The target is a YtkA-like domain-containing protein from Haloarculaceae: MKRRSLLSLSVLLIQFAGCSTETDPDVAEDIFVVLDNESPEQATVAVSVVTGDSSVFEGETAVNPSNRKNVYPGITDTGDYTLTISLGDGREQEYPFNIEEYDLRMGSNIIVSINQTEIEFSIQE

The starting design is an 81-residue minibinder: MELLEILEGENEKYIFKIYLYYLEKNGRNFILVKTYRIDKDEPDGEEEYIRERLYRIEKPGVIPERLRQRKKALLEYLLSQ

Computed backbone of the complex, before any changes:
Amino acid sequence: MKRRSLLSLSVLLIQFAGCSTETDPDVAEDIFVVLDNESPEQATVAVSVVTGDSSVFEGETAVNPSNRKNVYPGITDTGDYTLTISLGDGREQEYPFNIEEYDLRMGSNIIVSINQTEIEFSIQE
Amino acid sequence: MELLEILEGENEKYIFKIYLYYLEKNGRNFILVKTYRIDKDEPDGEEEYIRERLYRIEKPGVIPERLRQRKKALLEYLLSQ
């Protein structure tokens, strides 16, 4: 019964037009993480975002081969953050990043590119 | 690493410089963008490193126009502070 309310809530939050520039520059919710699985196998990806000693987001999802998923950690404040990506095969990488007022106003996404050998971080704006 | 372009501007207090470097890493192509501020009132011209960001690109050594325009917008934002 209660398991049926496992609704597409998170799916709904992931499925906005993220590459659109129609978004108001003041929209703070445009700081998100893209999990881009460039490998031929499904990736189980644990995502952690922290600032200082506070956890901002923790979650886990599976990304099918040659596919991508958006994760919305709810970053609304300026500061220094660390993104940690942990894969089911044991690989783990940290990515320290900084968020300024410009990023909150204009939007900025972290692209996590996963292949068979690497976890690579870059920015999309 | 190869310096491709410098975006520069100033206002009454500061000079801002945004350096766009090309680099190749693990068979992929990137633009590394570094941003600095210089306080015009400091006698020694203190250079303050502000931030850097790495952008994956398709064409080796070519700054995507969208990226260039976004960094010009960043420069204008910094100058308006």
């Amino acid at each position: 019964m209660k398991r049926r309310s496992l609704l597409s809530l998170s799916v709904l939050l992931i499925q906005f037009a993220g590459c659109s520039t129609e978004t108001d520059p003041d929209v703070a919710e445009d700081i998100f993480v893209v999990l881009d699985n460039e490998s031929p196998e499904q990736a189980t990806v644990a995502v952690s975002v922290v600032t200082g000693d506070s956890s901002v987001f923790e979650g886990e999802t599976a990304v099918n081969p040659s596919n991508r998923k958006n994760v919305y950690p709810g970053i609304t404040d300026t500061g220094d953050y660390t993104l940690t990506i942990s894969l089911g095969d044991g690989r783990e990488q940290e990515y320290p990043f900084n968020i300024e007022e410009y990023d909150l106003r204009m939007g900025s996404n972290i692209i996590v590119s996963i292949n068979q050998t690497e976890i690579e971080f870059s920015i999309q704006e | 690493m190869e310096l491709l372009e410098i975006l520069e501007g100033e206002n009454e207090k500061y000079i801002f410089k945004i350096y766009l470097y090309y680099l190749e890493k693990n068979g992929r192509n990137f633009i590394l963008v570094k941003t600095y501020r210089i306080d015009k009132d400091e006698p020694d011209g203190e250079e303050e490193y502000i931030r850097e960001r790495l952008y994956r690109i398709e064409k080796p050594g070519v700054i995507p126009e969208r990226l260039r325009q976004r960094k010009k917008a960043l420069l204008e934002y910094l100058l308006s502070q």

The site is largely acidic. The binder's fourth strand pairs with the target backbone at I123, and nearby binder side chains reach target E38, D103, E118, E120 and E125. The binder's helix lies against target Y102. All structures and binding effects described here are computed, and none has been measured in a laboratory.

## Step 1: R51Y

Binder R51, on the fourth strand, forms a salt bridge with target D103. Tyrosine here is predicted to be very harmful. The variant cannot be placed reliably on the target, so losing the charge pair is only a plausible cause.

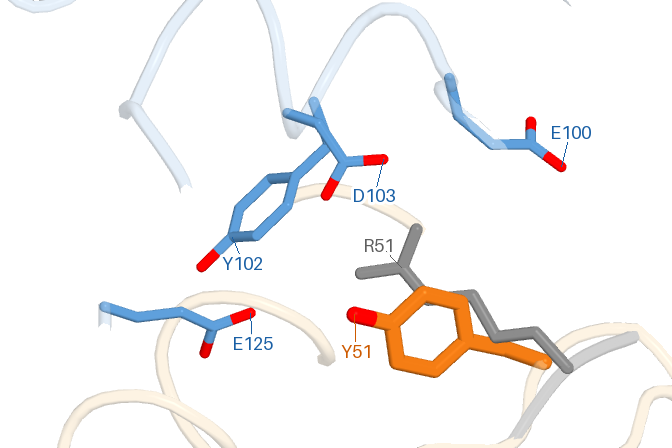
R51Y overlaid on the earlier pose, with the old side chain gray, the new one orange, and target E100, Y102, D103 and E125 blue. Here and below, any dashes link polar atoms that lie close in one sampled model; the text goes by what most predictions agree on, which may be fewer bonds.

## Step 2: L54K

On the same strand, L54 makes a backbone hydrogen bond with target I123. The mutation to lysine is predicted to be helpful, giving the best design so far. K54 keeps that bond and takes over a salt bridge to target E120 from binder R28, while binder R51 gains one to target E100. Better charge matching probably explains the gain.

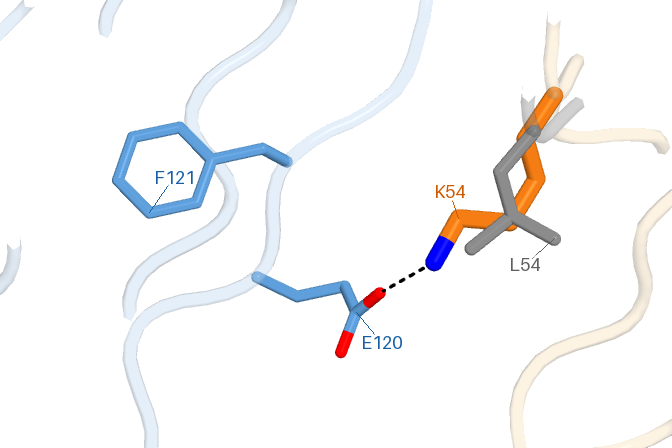
L54K with target E120 and F121.

## Step 3: K25R and L74I

Binder K25, on the second strand, grazes target E120. In the helix, L74 rests against target Y102 and hydrogen-bonds to it through the backbone. Together the mutations are predicted to be very harmful. No dependable pose emerges. Isoleucine's branching near the backbone may fit poorly, but either change could be responsible.

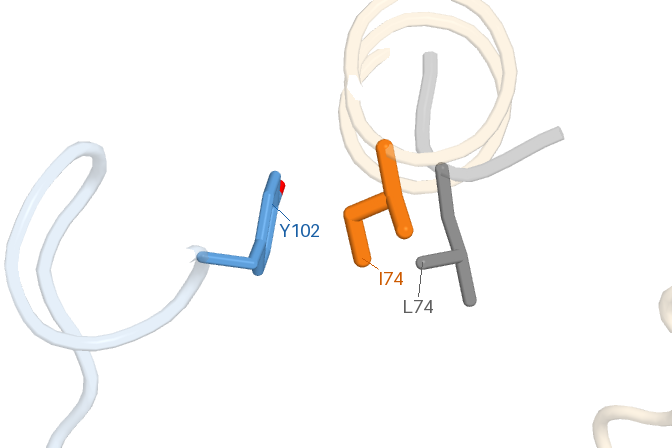
L74I beside target Y102.

## Step 4: K54V and Y77G

Binder K54 pairs with target E120, while Y77, in the helix, lies against target Y102 and R105. This combination is predicted to be strongly harmful. V54 keeps only the backbone bond, G77 makes no lasting contact, and the binder shifts. Lost charge, lost packing and glycine's flexibility could all contribute.

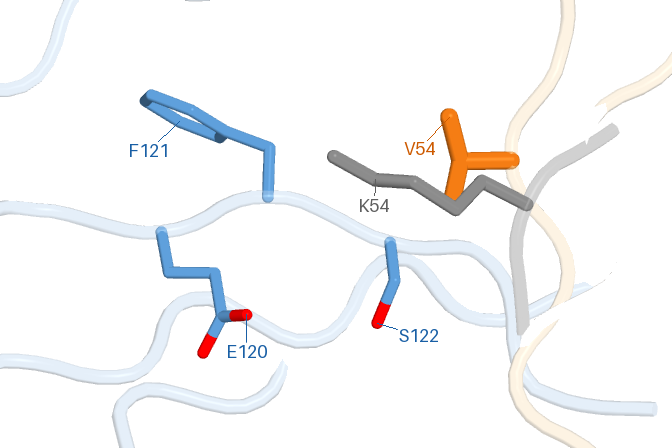
K54V with target E120, F121 and S122.

## Step 5: K54Y and Y77L

The same two residues, which touch target E120, Y102 and R105, now become tyrosine and leucine. The result is predicted to be very harmful. With no reliable pose the two effects cannot be separated, though bulk alone seems insufficient.

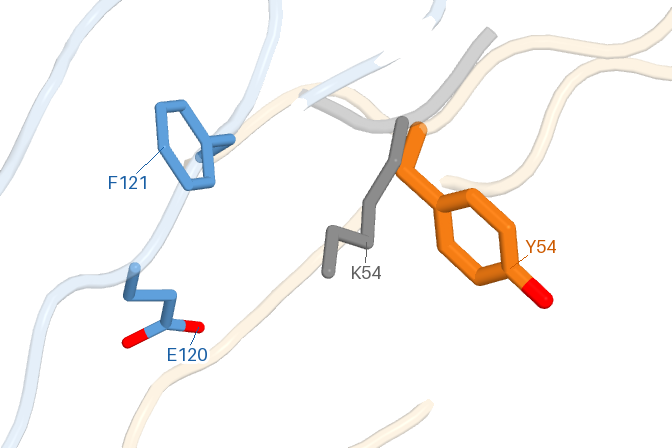
K54Y near target E120 and F121.

## Step 6: R53S

From the fourth strand, R53 hydrogen-bonds to target N98, pairs with D103 and leans on I123. Serine is predicted to be harmful. It only brushes target I123, presumably because it lacks the reach and charge to link these residues.

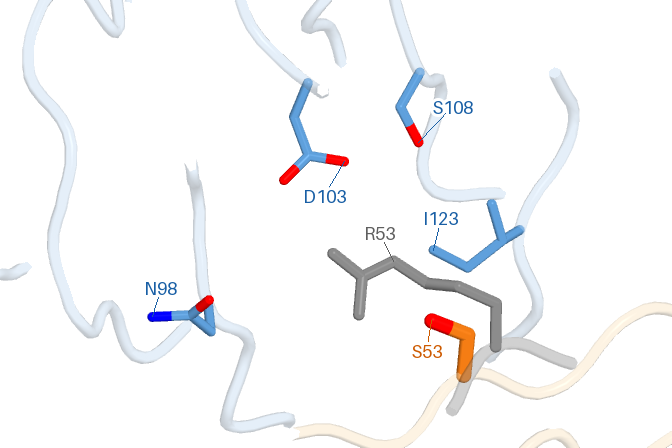
R53S among target N98, D103, S108 and I123.

## Step 7: R51Q and A73V

Binder R51 bridges target E100 and D103, whereas A73, in the helix, hardly meets target Y102. The pair of mutations is predicted to be harmful. Q51 loses both bridges and just grazes target N98, while V73 stays peripheral. Lost charge is the likelier cause, consistent with step 1, although it is not isolated here.

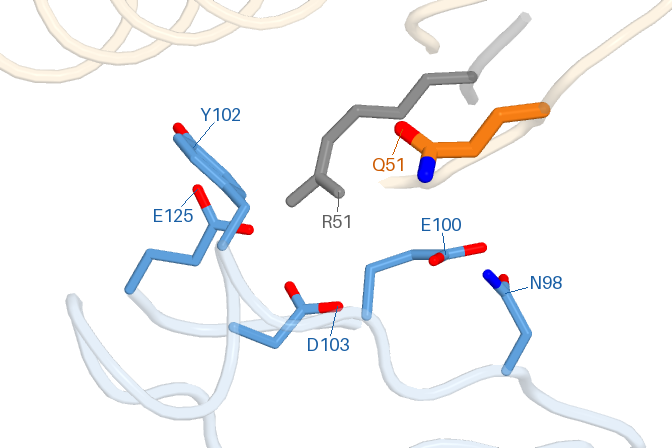
R51Q with target N98, E100, Y102, D103 and E125.

## Step 8: R56K and A73E

On the fourth strand, R56 pairs with target E38 and hydrogen-bonds to S113. Binder A73 skims target Y102. These mutations are predicted to be helpful, and both join L54K in the best design so far. K56 bridges two target acids, D36 and E38, while E73 only brushes target Y102 and M106. The added bridge may explain the gain, but neither mutation is tested alone.

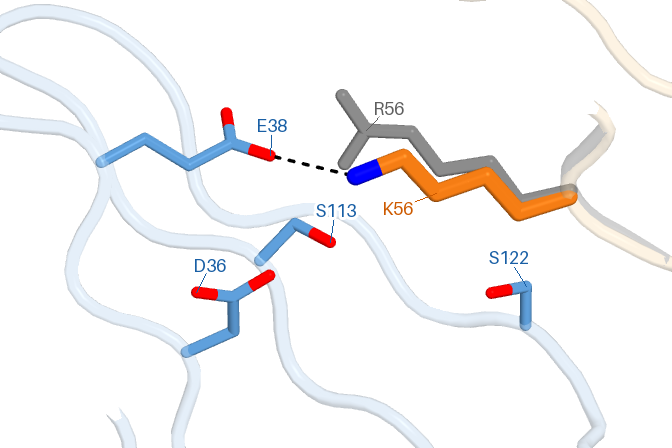
R56K with target D36, E38, S113 and S122.

## Step 9: K56T

Threonine replaces the lysine that bridges target D36 and E38. The change is predicted to be very harmful. T56 makes only glancing contact with target S122 and I123, suggesting that this position needs a long, positive side chain.

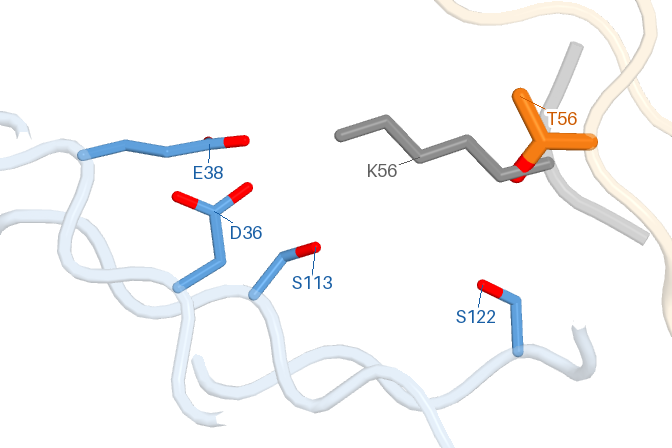
K56T with target D36, E38, S113 and S122.

## Step 10: Y77W

Binder Y77 sits against target Y102. Tryptophan is predicted to be harmless but no better, so tyrosine stays. The larger ring covers target E101, Y102 and R105. Either aromatic residue appears adequate.

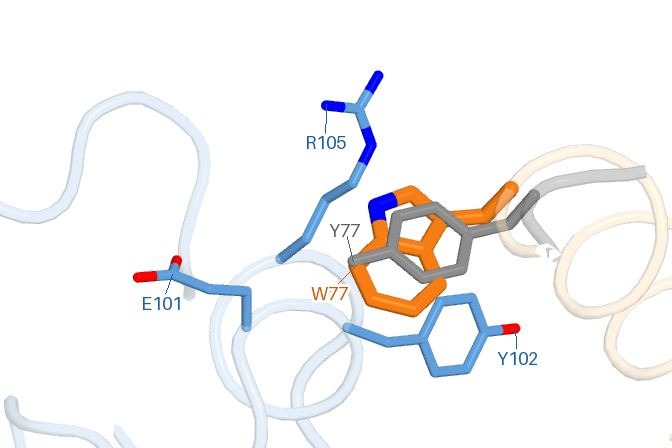
Y77W beside target E101, Y102 and R105.

## Step 11: K54L

Binder K54, paired with target E120, returns to leucine. The reversal is predicted to be strongly harmful. The backbone bond survives, but target E120 loses its bridges to binder positions 54 and 25, while regaining one to R28. As in step 2, the lysine side chain seems to matter.

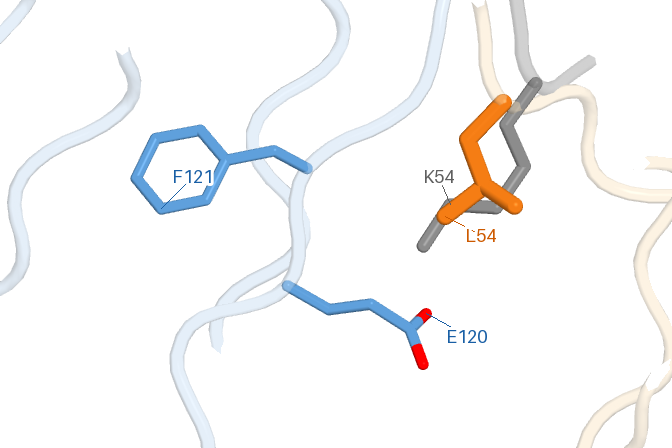
K54L with target E120 and F121.

## Step 12: L74Y

Binder L74 meets target Y102 through packing and a backbone hydrogen bond. Tyrosine is predicted to be helpful and enters the best design so far. Y74 still lies against target Y102, and both it and binder Y77 now touch and hydrogen-bond to target E100. A ring bearing a hydroxyl probably suits this mixed aromatic and acidic patch.

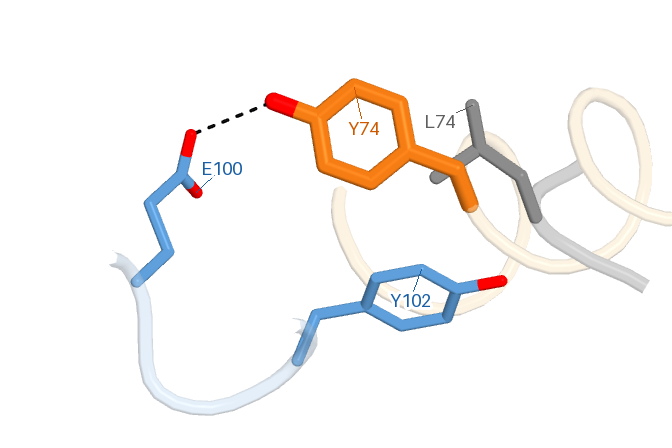
L74Y beside target E100 and Y102.

## Step 13: K54E

This mutation reverses the charge of the lysine paired with target E120. It is predicted to be harmful. E54 retains the backbone bond but loses the salt bridge, the likely cause. The contacts do not explain why the penalty is milder than leucine's, though the parent designs differ.

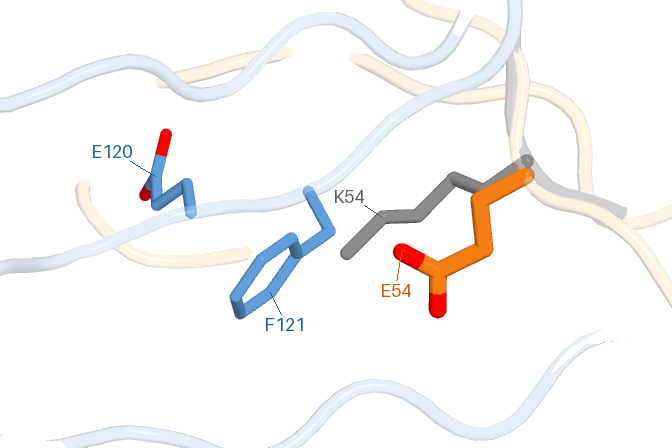
K54E with target E120 and F121.

## Step 14: F30R and K71R

Binder F30, on the third strand, rests on target E120, and K71, in the helix, pairs with target E125. The two arginines are predicted to be harmless, without benefit, and are not kept. R30 bridges target E120 and R71 preserves the bridge to E125. Perhaps these acids already have enough positive partners.

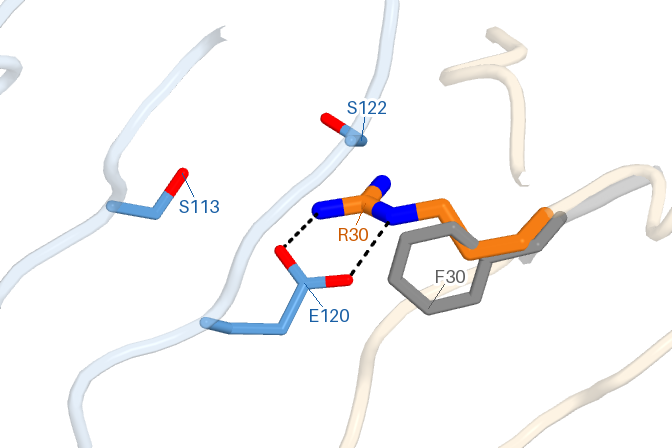
F30R with target S113, E120 and S122.

## Step 15: Y74V

Binder Y74 covers target E100 and Y102 and hydrogen-bonds to E100. Valine is predicted to be very harmful. It touches only target Y102, and binder R51, R53 and R70 each lose a contact. The smaller side chain appears to unsettle the surrounding interface.

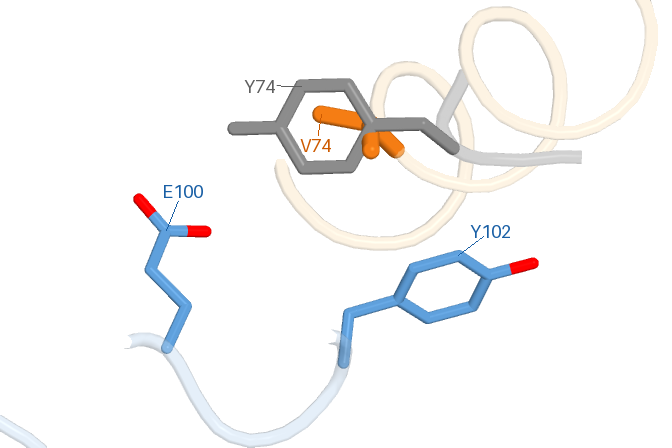
Y74V beside target E100 and Y102.

## Step 16: Y77L

Binder Y77 spans target E100, E101 and Y102, with a hydrogen bond to E100. Leucine in its place is predicted to be very harmful. L77 reaches only target Y102. Since tryptophan is tolerated in step 10, a broad ring may matter more than the hydroxyl.

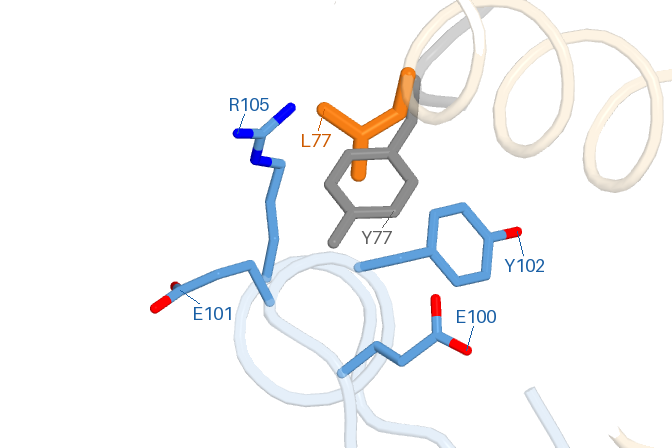
Y77L with target E100, E101, Y102 and R105.

## What this target wants

The best design overall comes from step 12, carries L54K, R56K, A73E and L74Y, and is predicted to be far better than the start: MELLEILEGENEKYIFKIYLYYLEKNGRNFILVKTYRIDKDEPDGEEEYIRERKYKIEKPGVIPERLRQRKKEYLEYLLSQ

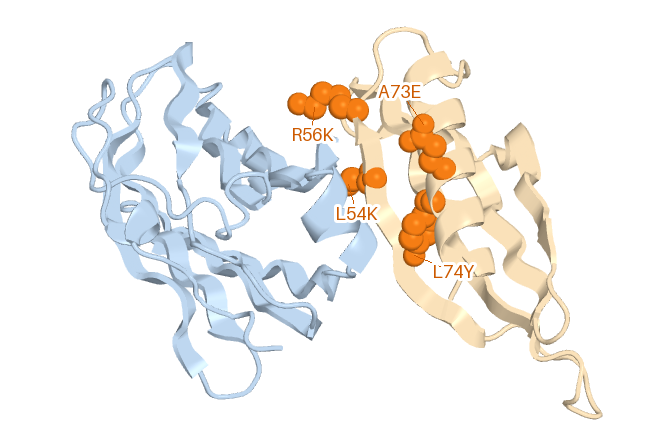
The final complex, with the target pale blue, the binder pale orange and the mutated side chains as orange spheres.

The predictions favor a binder strand paired with target I123 and lined with long, positive side chains: R51 for target E100 and D103, R53 for D103 and E125, and K54 for E120. Lysine is also favored at binder position 56, although its bridges to target D36 and E38 are not evident in the final model.

On the helix, the predictions favor tyrosine at 74 and a large aromatic residue at 77, against target E100 and Y102. Binder Y55, R70 and K71 complete the modelled interface around target E125.

The changes to avoid are those that remove positive charge from the strand or put smaller aliphatic residues in place of the helix rings. Extra contacts alone, as with W77, need not improve predicted binding.